Biochemist: How does a binder grip a surface that mixes exposed hydrophobic side chains with acidic and basic ones? It has to cover the greasy parts without leaving a charge buried and unpaired. The target is an ArnR1-like winged helix-turn-helix domain-containing protein from Nitrososphaeria.

Target sequence: MKNYEFVRMWVLFHLGYLKSTEKVSESDEVKSFTLIDIWRLLKLSLVYDYPTILELWKLLEDLQHDGLIHIDEDAILSKSHLSITSKGLSFLMNVLKESKTNSDVNKIKERLYDLWAREARLKTPFAPFSLISKEAIKERLEKYLKEIEQGKK

Starting binder, a 93-residue minibinder: DDEEIDRFLRAVENTPSFDEAIDELLEFLIENSGKSSFSPDRVIKKLKERADKSSDERNKRKLNSVARIVSVLFKDGKDIKLSSILRALAAAA

In silico complex, binder last:
Amino acid sequence: MKNYEFVRMWVLFHLGYLKSTEKVSESDEVKSFTLIDIWRLLKLSLVYDYPTILELWKLLEDLQHDGLIHIDEDAILSKSHLSITSKGLSFLMNVLKESKTNSDVNKIKERLYDLWAREARLKTPFAPFSLISKEAIKERLEKYLKEIEQGKK
Amino acid sequence: DDEEIDRFLRAVENTPSFDEAIDELLEFLIENSGKSSFSPDRVIKKLKERADKSSDERNKRKLNSVARIVSVLFKDGKDIKLSSILRALAAAA
Repeated sequence: MKNYEFVRMWVLFHLGYLKSTEKVSESDEVKSFTLIDIWRLLKLSLVYDYPTILELWKLLEDLQHDGLIHIDEDAILSKSHLSITSKGLSFLMNVLKESKTNSDVNKIKERLYDLWAREARLKTPFAPFSLISKEAIKERLEKYLKEIEQGKK
Repeated sequence: DDEEIDRFLRAVENTPSFDEAIDELLEFLIENSGKSSFSPDRVIKKLKERADKSSDERNKRKLNSVARIVSVLFKDGKDIKLSSILRALAAAA
């Protein structure tokens, strides 16, 4: 896969955002984020460099093997949800810290948020989020991760 | 129905690789496998018929492999778990 590390980050950031919305529990804003939804969204988001389903599956297995995500493999096709683990959230917190001093990491992070803003405008039924601004996505996720870090003190 | 299957067959043939043919299969199954009119046997039959007519050995192998995947996926019933689909696809690659 040509852009493996970018897609890996893309998956982790999107699942981290989904996790940040679980505190509200009563919100219908965030739809389920299944493996199929991720794959279809990646095809629309990356246009020329999206992974095949087999390439994506291998990446997701790597993430699960590394303990960063969990895949509900027993669910039927439309309900195979993905979730980020506590270790995956810690990984994202470290990316945020590194982005403050590493311009290459910051560029990746900003590219992810730019893509996310485009994705939110697609209005697709399989996307796990609705029309929200780039600033709202960034603020919600980054605030959540900072709160988790402080609570772990 | 046959029109959806025929569109699927053309999509599969137009893919440059087996991995991309699997992408097309997954899209087709997401759209069609929940319909009461969906017949995996009919899909398999049309894939094999198209393979038999092809003079391109790579294309024949691609179409027959996709037919085998469909056969495995629907061997024991209708409620196929996503992990079972992906494992079958990965094993066939």

Structural biologist: All structures and outcomes here are computed, not measured. Initially, the binder's helix 2 lies against target W39, I53 and L54, while its helix 5 and the preceding loop meet target W57 and the stretch from E73 to L77. Each variant is compared with the reference, the best design so far.

Biochemist: Is S83R with I85V and L86Y something I'd regret ordering?

Structural biologist: Not really; predicted binding is about unchanged. R83 forms a salt bridge with target D74 and a backbone hydrogen bond with E73. Y86 keeps target W57 but trades I53 for E61, and V85 still touches target L77. The new contacts bring no net benefit, so the starting design stays.

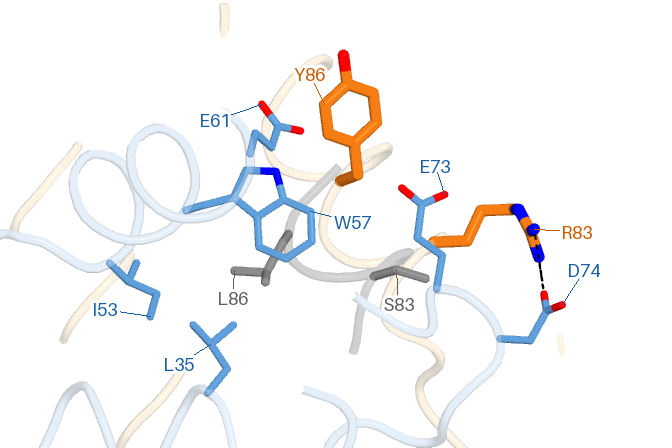
S83R and L86Y near target W57, E61, E73 and D74, with old side chains gray, new ones orange and target residues blue. Throughout, dashed lines are the polar contacts of just the one model drawn; the text goes by what most predictions agree on, which may be fewer bonds.

Biochemist: How does the variant with L26I, E27H and K81R bind?

Structural biologist: Much as the reference does, by prediction. R81 gains a salt bridge to target D74. However, I26 loses target W39, and H27 replaces salt bridges to target R40 and K43 with a hydrogen bond to K43. Gains and losses may cancel, and nothing is kept.

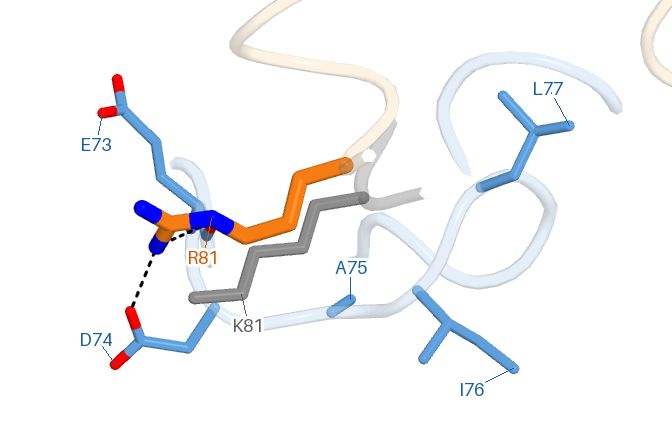
K81R beside target E73, D74 and A75.

Biochemist: What do E27Y, I85M and L89W do to the strength of the complex?

Structural biologist: They are predicted to weaken it. Previously, E27 paired with target R40 and K43, I85 touched target L77, and L89 touched L54. The variant cannot be placed reliably, so although the added aromatic bulk may fit poorly, no single substitution can be blamed.

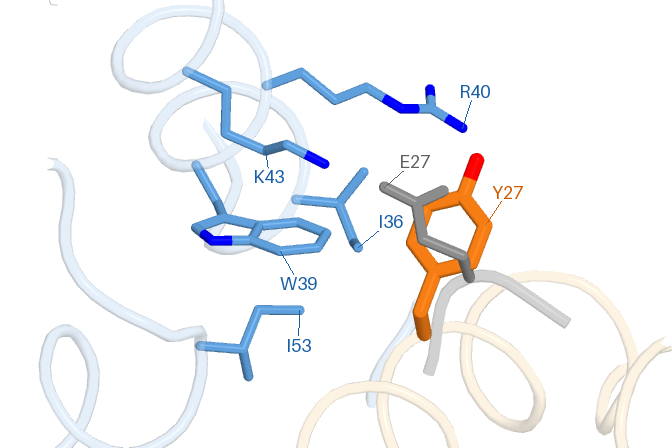
E27Y near target W39, R40 and K43.

Biochemist: Say what E20I and D23M do to the interaction.

Structural biologist: They loosen it greatly in the prediction, leaving the binder's position uncertain. E20 only grazed target T52, but D23 lay against target W39 and T52 and hydrogen-bonded to the I53 backbone. Methionine cannot replace that carboxylate, which makes D23M the likelier cause.

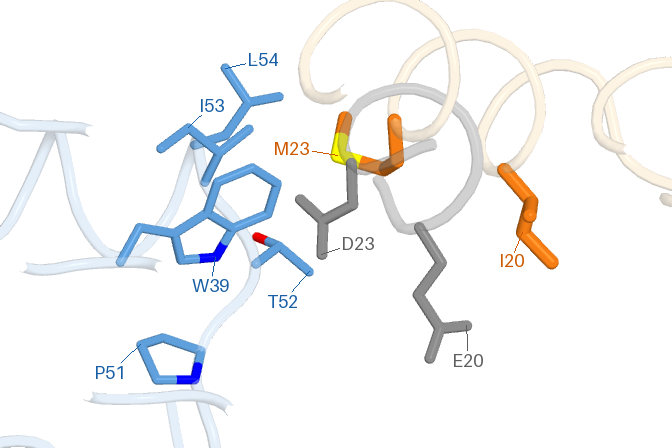
D23M and E20I near target W39, T52 and I53.

Biochemist: Would I30H, E31D and S33H make a stronger or a weaker candidate?

Structural biologist: Far stronger, the predictions suggest. I30 touched only target I36, whereas H30 also reaches L77 and S78. Positions 31 and 33 had no lasting contact; now D31 pairs with target R40, and H33 rests against target I76 and hydrogen-bonds to S78. Binder E27 loses its bridge to target K43.

Histidine offers both a flat face and hydrogen bonding, which plausibly suits this partly polar edge. The three share the credit, and this becomes the reference.

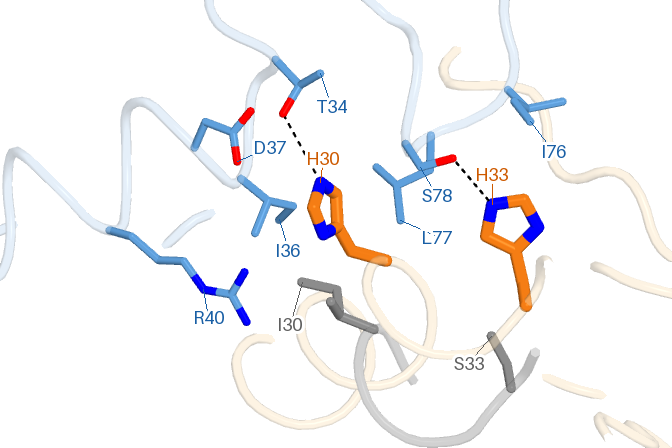
I30H and S33H among target I36, I76, L77 and S78.

Biochemist: Does binding get worse or better with I80L, K81R and S83G?

Structural biologist: Better, as modelled. L80 keeps the backbone hydrogen bond to target L77, R81 adds a salt bridge to target D74, and G83 bonds backbone to backbone with target E73, which serine only brushed. Similar bonds appeared in earlier variants without a net gain, so the combination or its new surroundings may matter. All three are carried forward.

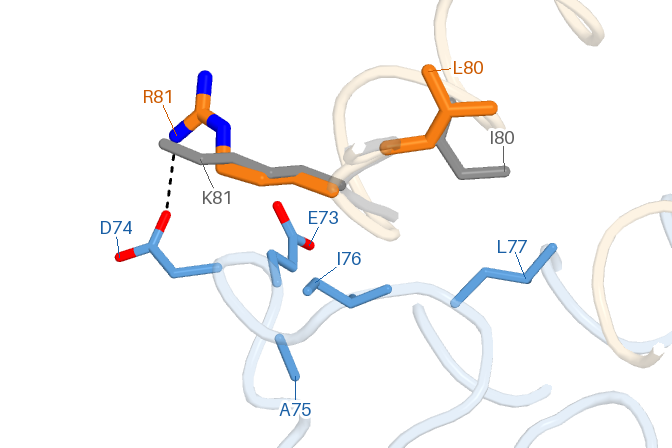
K81R and I80L alongside target D74 and L77.

Biochemist: Would I regret ordering L26Y, I85L and R87Y?

Structural biologist: Probably; predicted binding gets much worse. L26 touched target I53, and Y26 adds L35, I36, W39 and S78. Yet L85 loses target L77, Y87 loses the salt bridge to E73, and binder H30 loses target T34 and L77. The tyrosine at 26 may crowd its neighbours, so more contact need not mean a better fit.

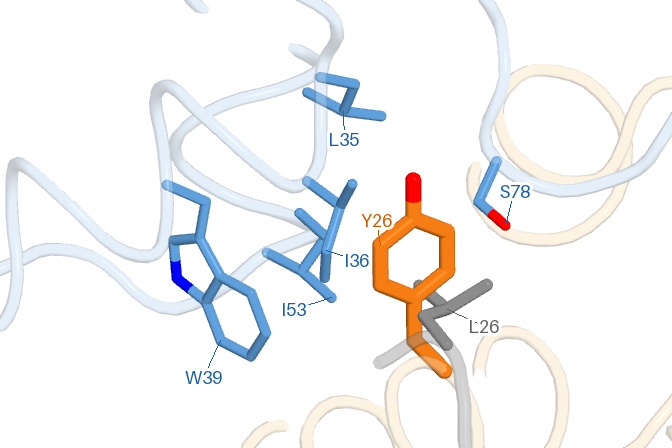
L26Y among target L35, I36, W39, I53 and S78.

Biochemist: Describe how the L80N and R81E variant binds.

Structural biologist: Far more weakly than the reference, by prediction. The backbone bond to target L77 and the salt bridge to target D74 both vanish, and the binder shifts. Glutamate at 81 would face an acidic stretch, so repulsion is plausible, though losing the leucine may also unsettle the loop.

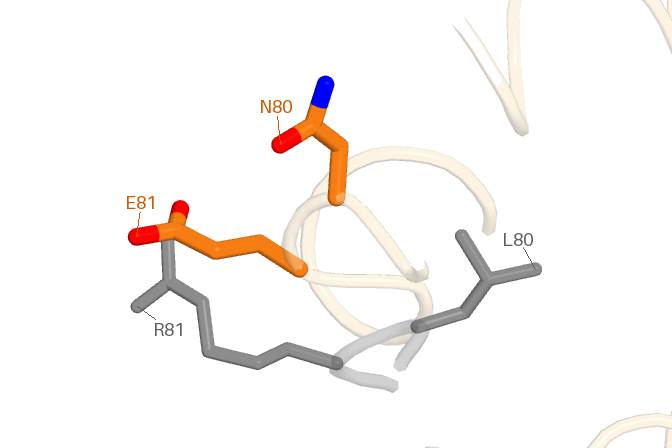
R81E and L80N, with the old binder laid onto the new pose and no target residue near enough to draw.

Biochemist: What do D23L and R87V do to the complex?

Structural biologist: They should weaken it severely, and no dependable arrangement emerges. Leucine cannot make D23's hydrogen bond to the target I53 backbone, nor valine R87's salt bridge to target E73. This echoes the D23M variant, although neither replaces the aspartate alone.

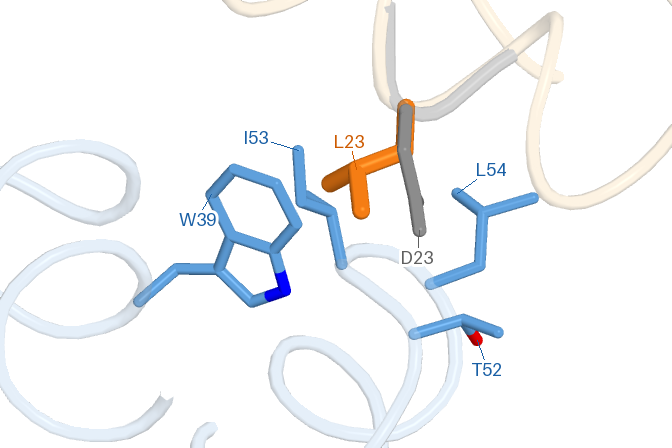
D23L near target W39, T52 and I53, with the variant laid onto the earlier design's pose.

Biochemist: Say what D31N and L89Y do to the interaction.

Structural biologist: They loosen it sharply, according to the prediction. N31 holds target R40 with a hydrogen bond in place of a salt bridge, Y89 touches target L54 as leucine did, and binder H30 loses its bond to target T34. These modest changes don't explain so large a drop.

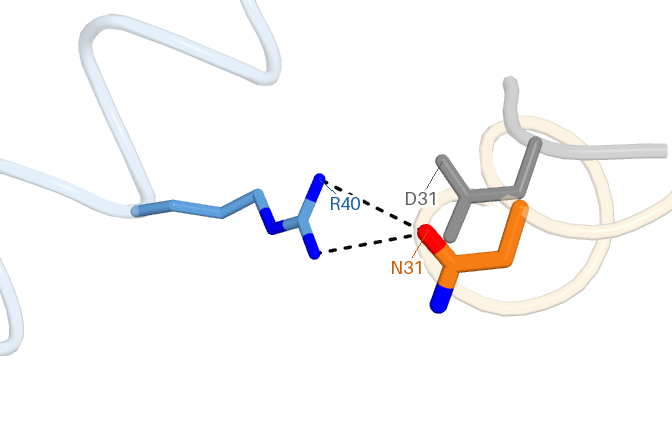
D31N beside target R40.

Biochemist: Is the D19A and L86M variant a stronger or a weaker candidate?

Structural biologist: Stronger, it seems from the computation. A19 skims target T52, where the aspartate had no stable contact in the reference. M86 meets target L35 and W57, just as leucine did. A flexible methionine might fit better, or shedding a charge might help, but the contacts don't settle it. Both enter the reference.

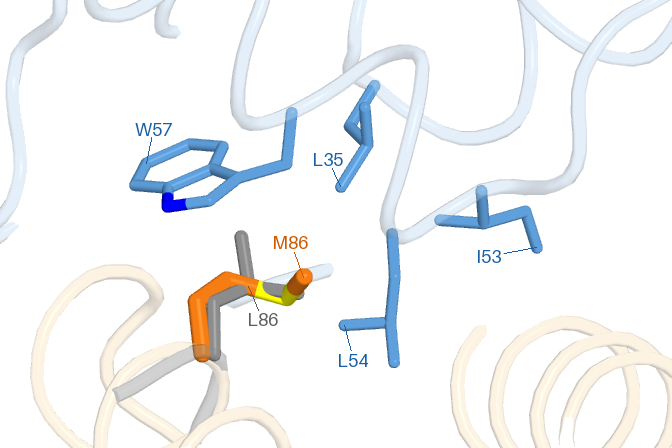
L86M near target L35, I53, L54 and W57.

Biochemist: Is binding worse or better with L82F, I85E and A90G?

Structural biologist: Much worse, the prediction says. L82 nestled against target W57, E73 and H81, with backbone bonds to E73 and A75; F82 touches only L77, and the binder moves. E85 loses target L77, and G90 loses a faint contact with L54. An oversized ring, a charge beside a hydrophobic partner and a helix-weakening glycine could each contribute.

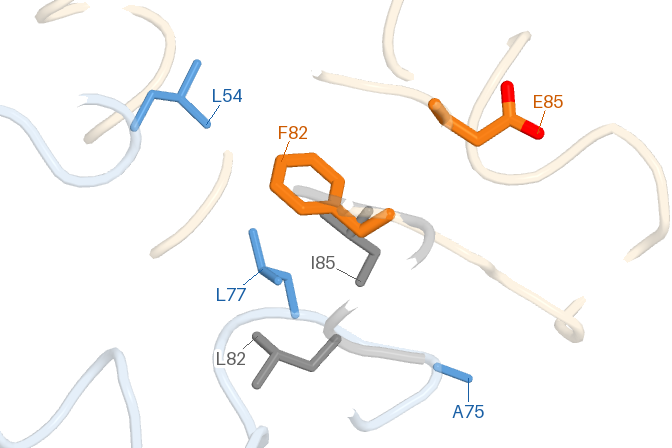
L82F and I85E near target L54, A75 and L77, with the old binder laid onto the new pose.

Biochemist: Are I22V, I85V and M86F something I'd regret ordering?

Structural biologist: Not really; expected binding barely changes. V22 retains target L54, while V85 loses target L77. F86 adds target I53 and L54 to methionine's L35 and W57, so the ring appears to fit, but the reference stands.

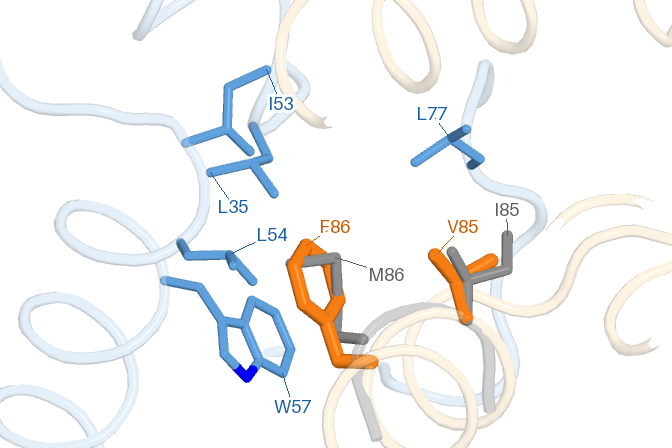
M86F and I85V near target L35, I53, L54, W57 and L77.

Biochemist: How does L26M with M86F compare?

Structural biologist: It is predicted to bind about as the reference does. M26 keeps target I53 and reaches L77, and F86 again spreads across the hydrophobic patch. Position 26 seems to accept various aliphatic side chains, without a clear benefit.

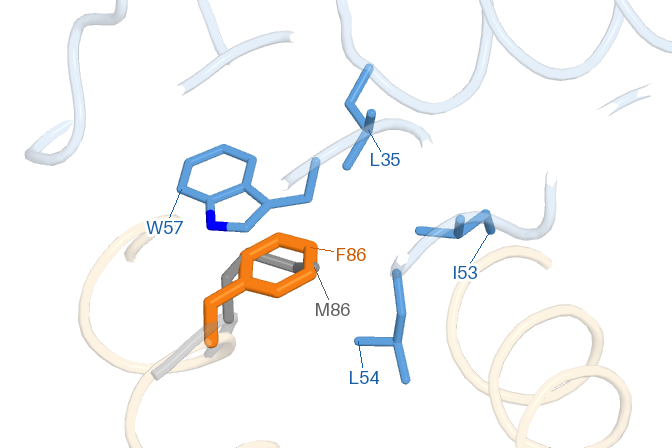
M86F against target L35, I53, L54 and W57.

Biochemist: What do I22V, E24Q and D31Y do to the strength of the complex?

Structural biologist: Nothing notable is predicted. V22 loses target L54, and Q24 grazes target W39 and K43. Y31 gives up the salt bridge but lies against target R40 and hydrogen-bonds to it. A charge at 31 therefore looks dispensable, which casts some suspicion on L89Y in the earlier D31N variant.

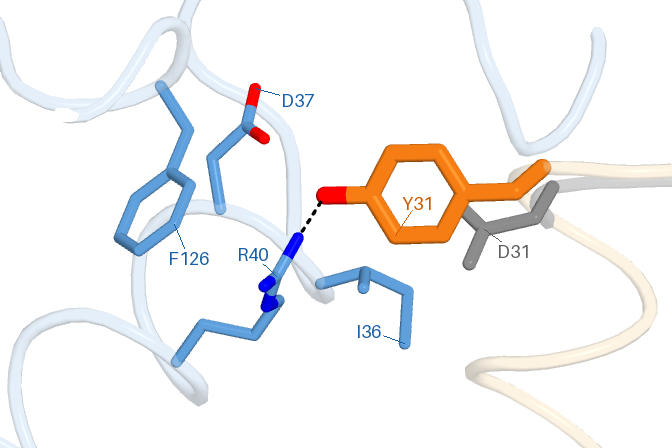
D31Y near target I36, D37 and R40.

Biochemist: Say what E20H, E27V and I69V do to the interaction.

Structural biologist: Little; the modelled interaction holds. V27 exchanges the salt bridge to target R40 for contact with W39, H20 brushes target T52, and position 69 stays off the interface. Hydrophobic contact may compensate for the lost ion pair.

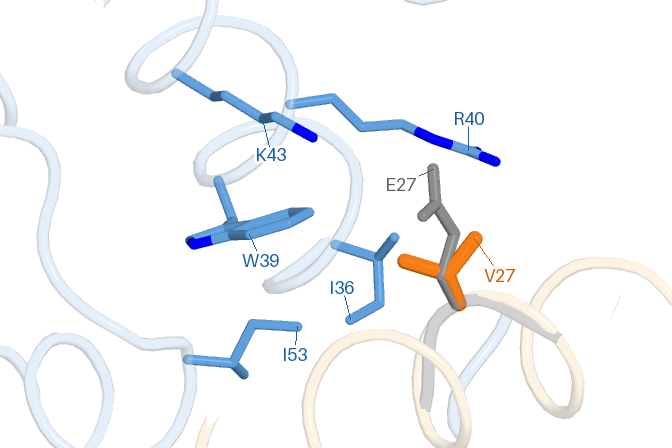
E27V near target W39, R40 and K43.

Biochemist: Would N14A with M86F be a stronger or a weaker candidate?

Structural biologist: Neither; it is predicted to be roughly equivalent. Position 14 makes no persistent target contact either way, while F86 adds target L54 to L35 and W57. With only that change at the interface, phenylalanine looks no better than methionine.

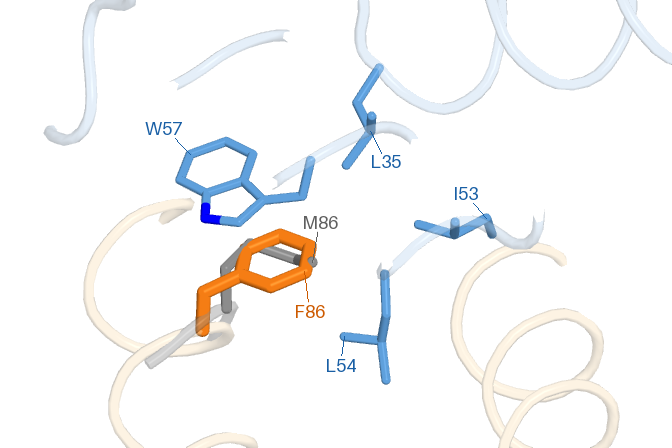
M86F beside target L35, L54 and W57.

Biochemist: Does binding get worse or better with K75A and M86F?

Structural biologist: Most likely neither, by prediction. Binder position 75 stays clear of the target, and F86 again reaches target I53 and L54. Binder R87 loses its salt bridge to target E73 without evident cost, so that pair may not be essential.

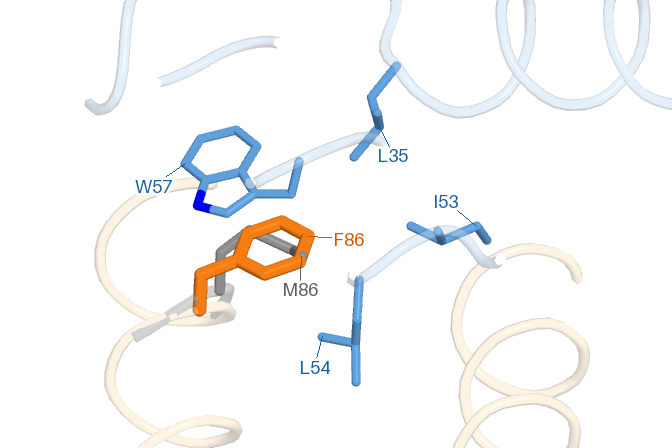
M86F among target L35, I53, L54 and W57.

Biochemist: Which design comes out best overall?

Structural biologist: The one carrying D19A, I30H, E31D, S33H, I80L, K81R, S83G and L86M. It is predicted to bind far better than the start, with a confidently modelled interface.

Final binder: DDEEIDRFLRAVENTPSFAEAIDELLEFLHDNHGKSSFSPDRVIKKLKERADKSSDERNKRKLNSVARIVSVLFKDGKDLRLGSIMRALAAAA

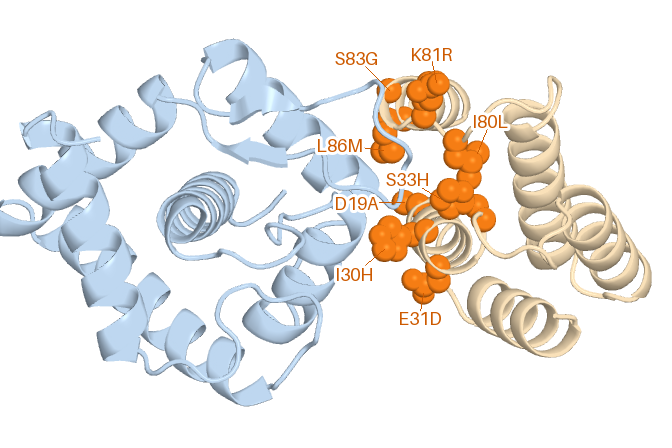
The whole final complex, with the target pale blue, the binder pale orange and side chains that differ from the start as orange spheres.

Biochemist: So what does this target want from a binder?

Structural biologist: The predictions favor a hydrophobic centre held by polar contacts, though grouped substitutions leave individual roles uncertain. In the centre, they favor aliphatic residues at binder positions 22, 26 and 85 against target L54, I53 and L77, leucine at 82, and methionine or phenylalanine at 86 against target L35 and W57.

Around it, they favor aspartate at 23 for the target I53 backbone, histidines at 30 and 33 near target T34 and S78, and aspartate or tyrosine at 31 for target R40. Binder L80, L82 and G83 supply backbone bonds to target L77, A75 and E73, with arginine at 81 facing target D74. Position 27 is more forgiving, accepting glutamate, histidine or valine.

The predictions argue against hydrophobic replacements for binder D23, aromatic rings at 26, 82 or 89, and acids at 81 or 85, all of which appear only in variants expected to bind more weakly.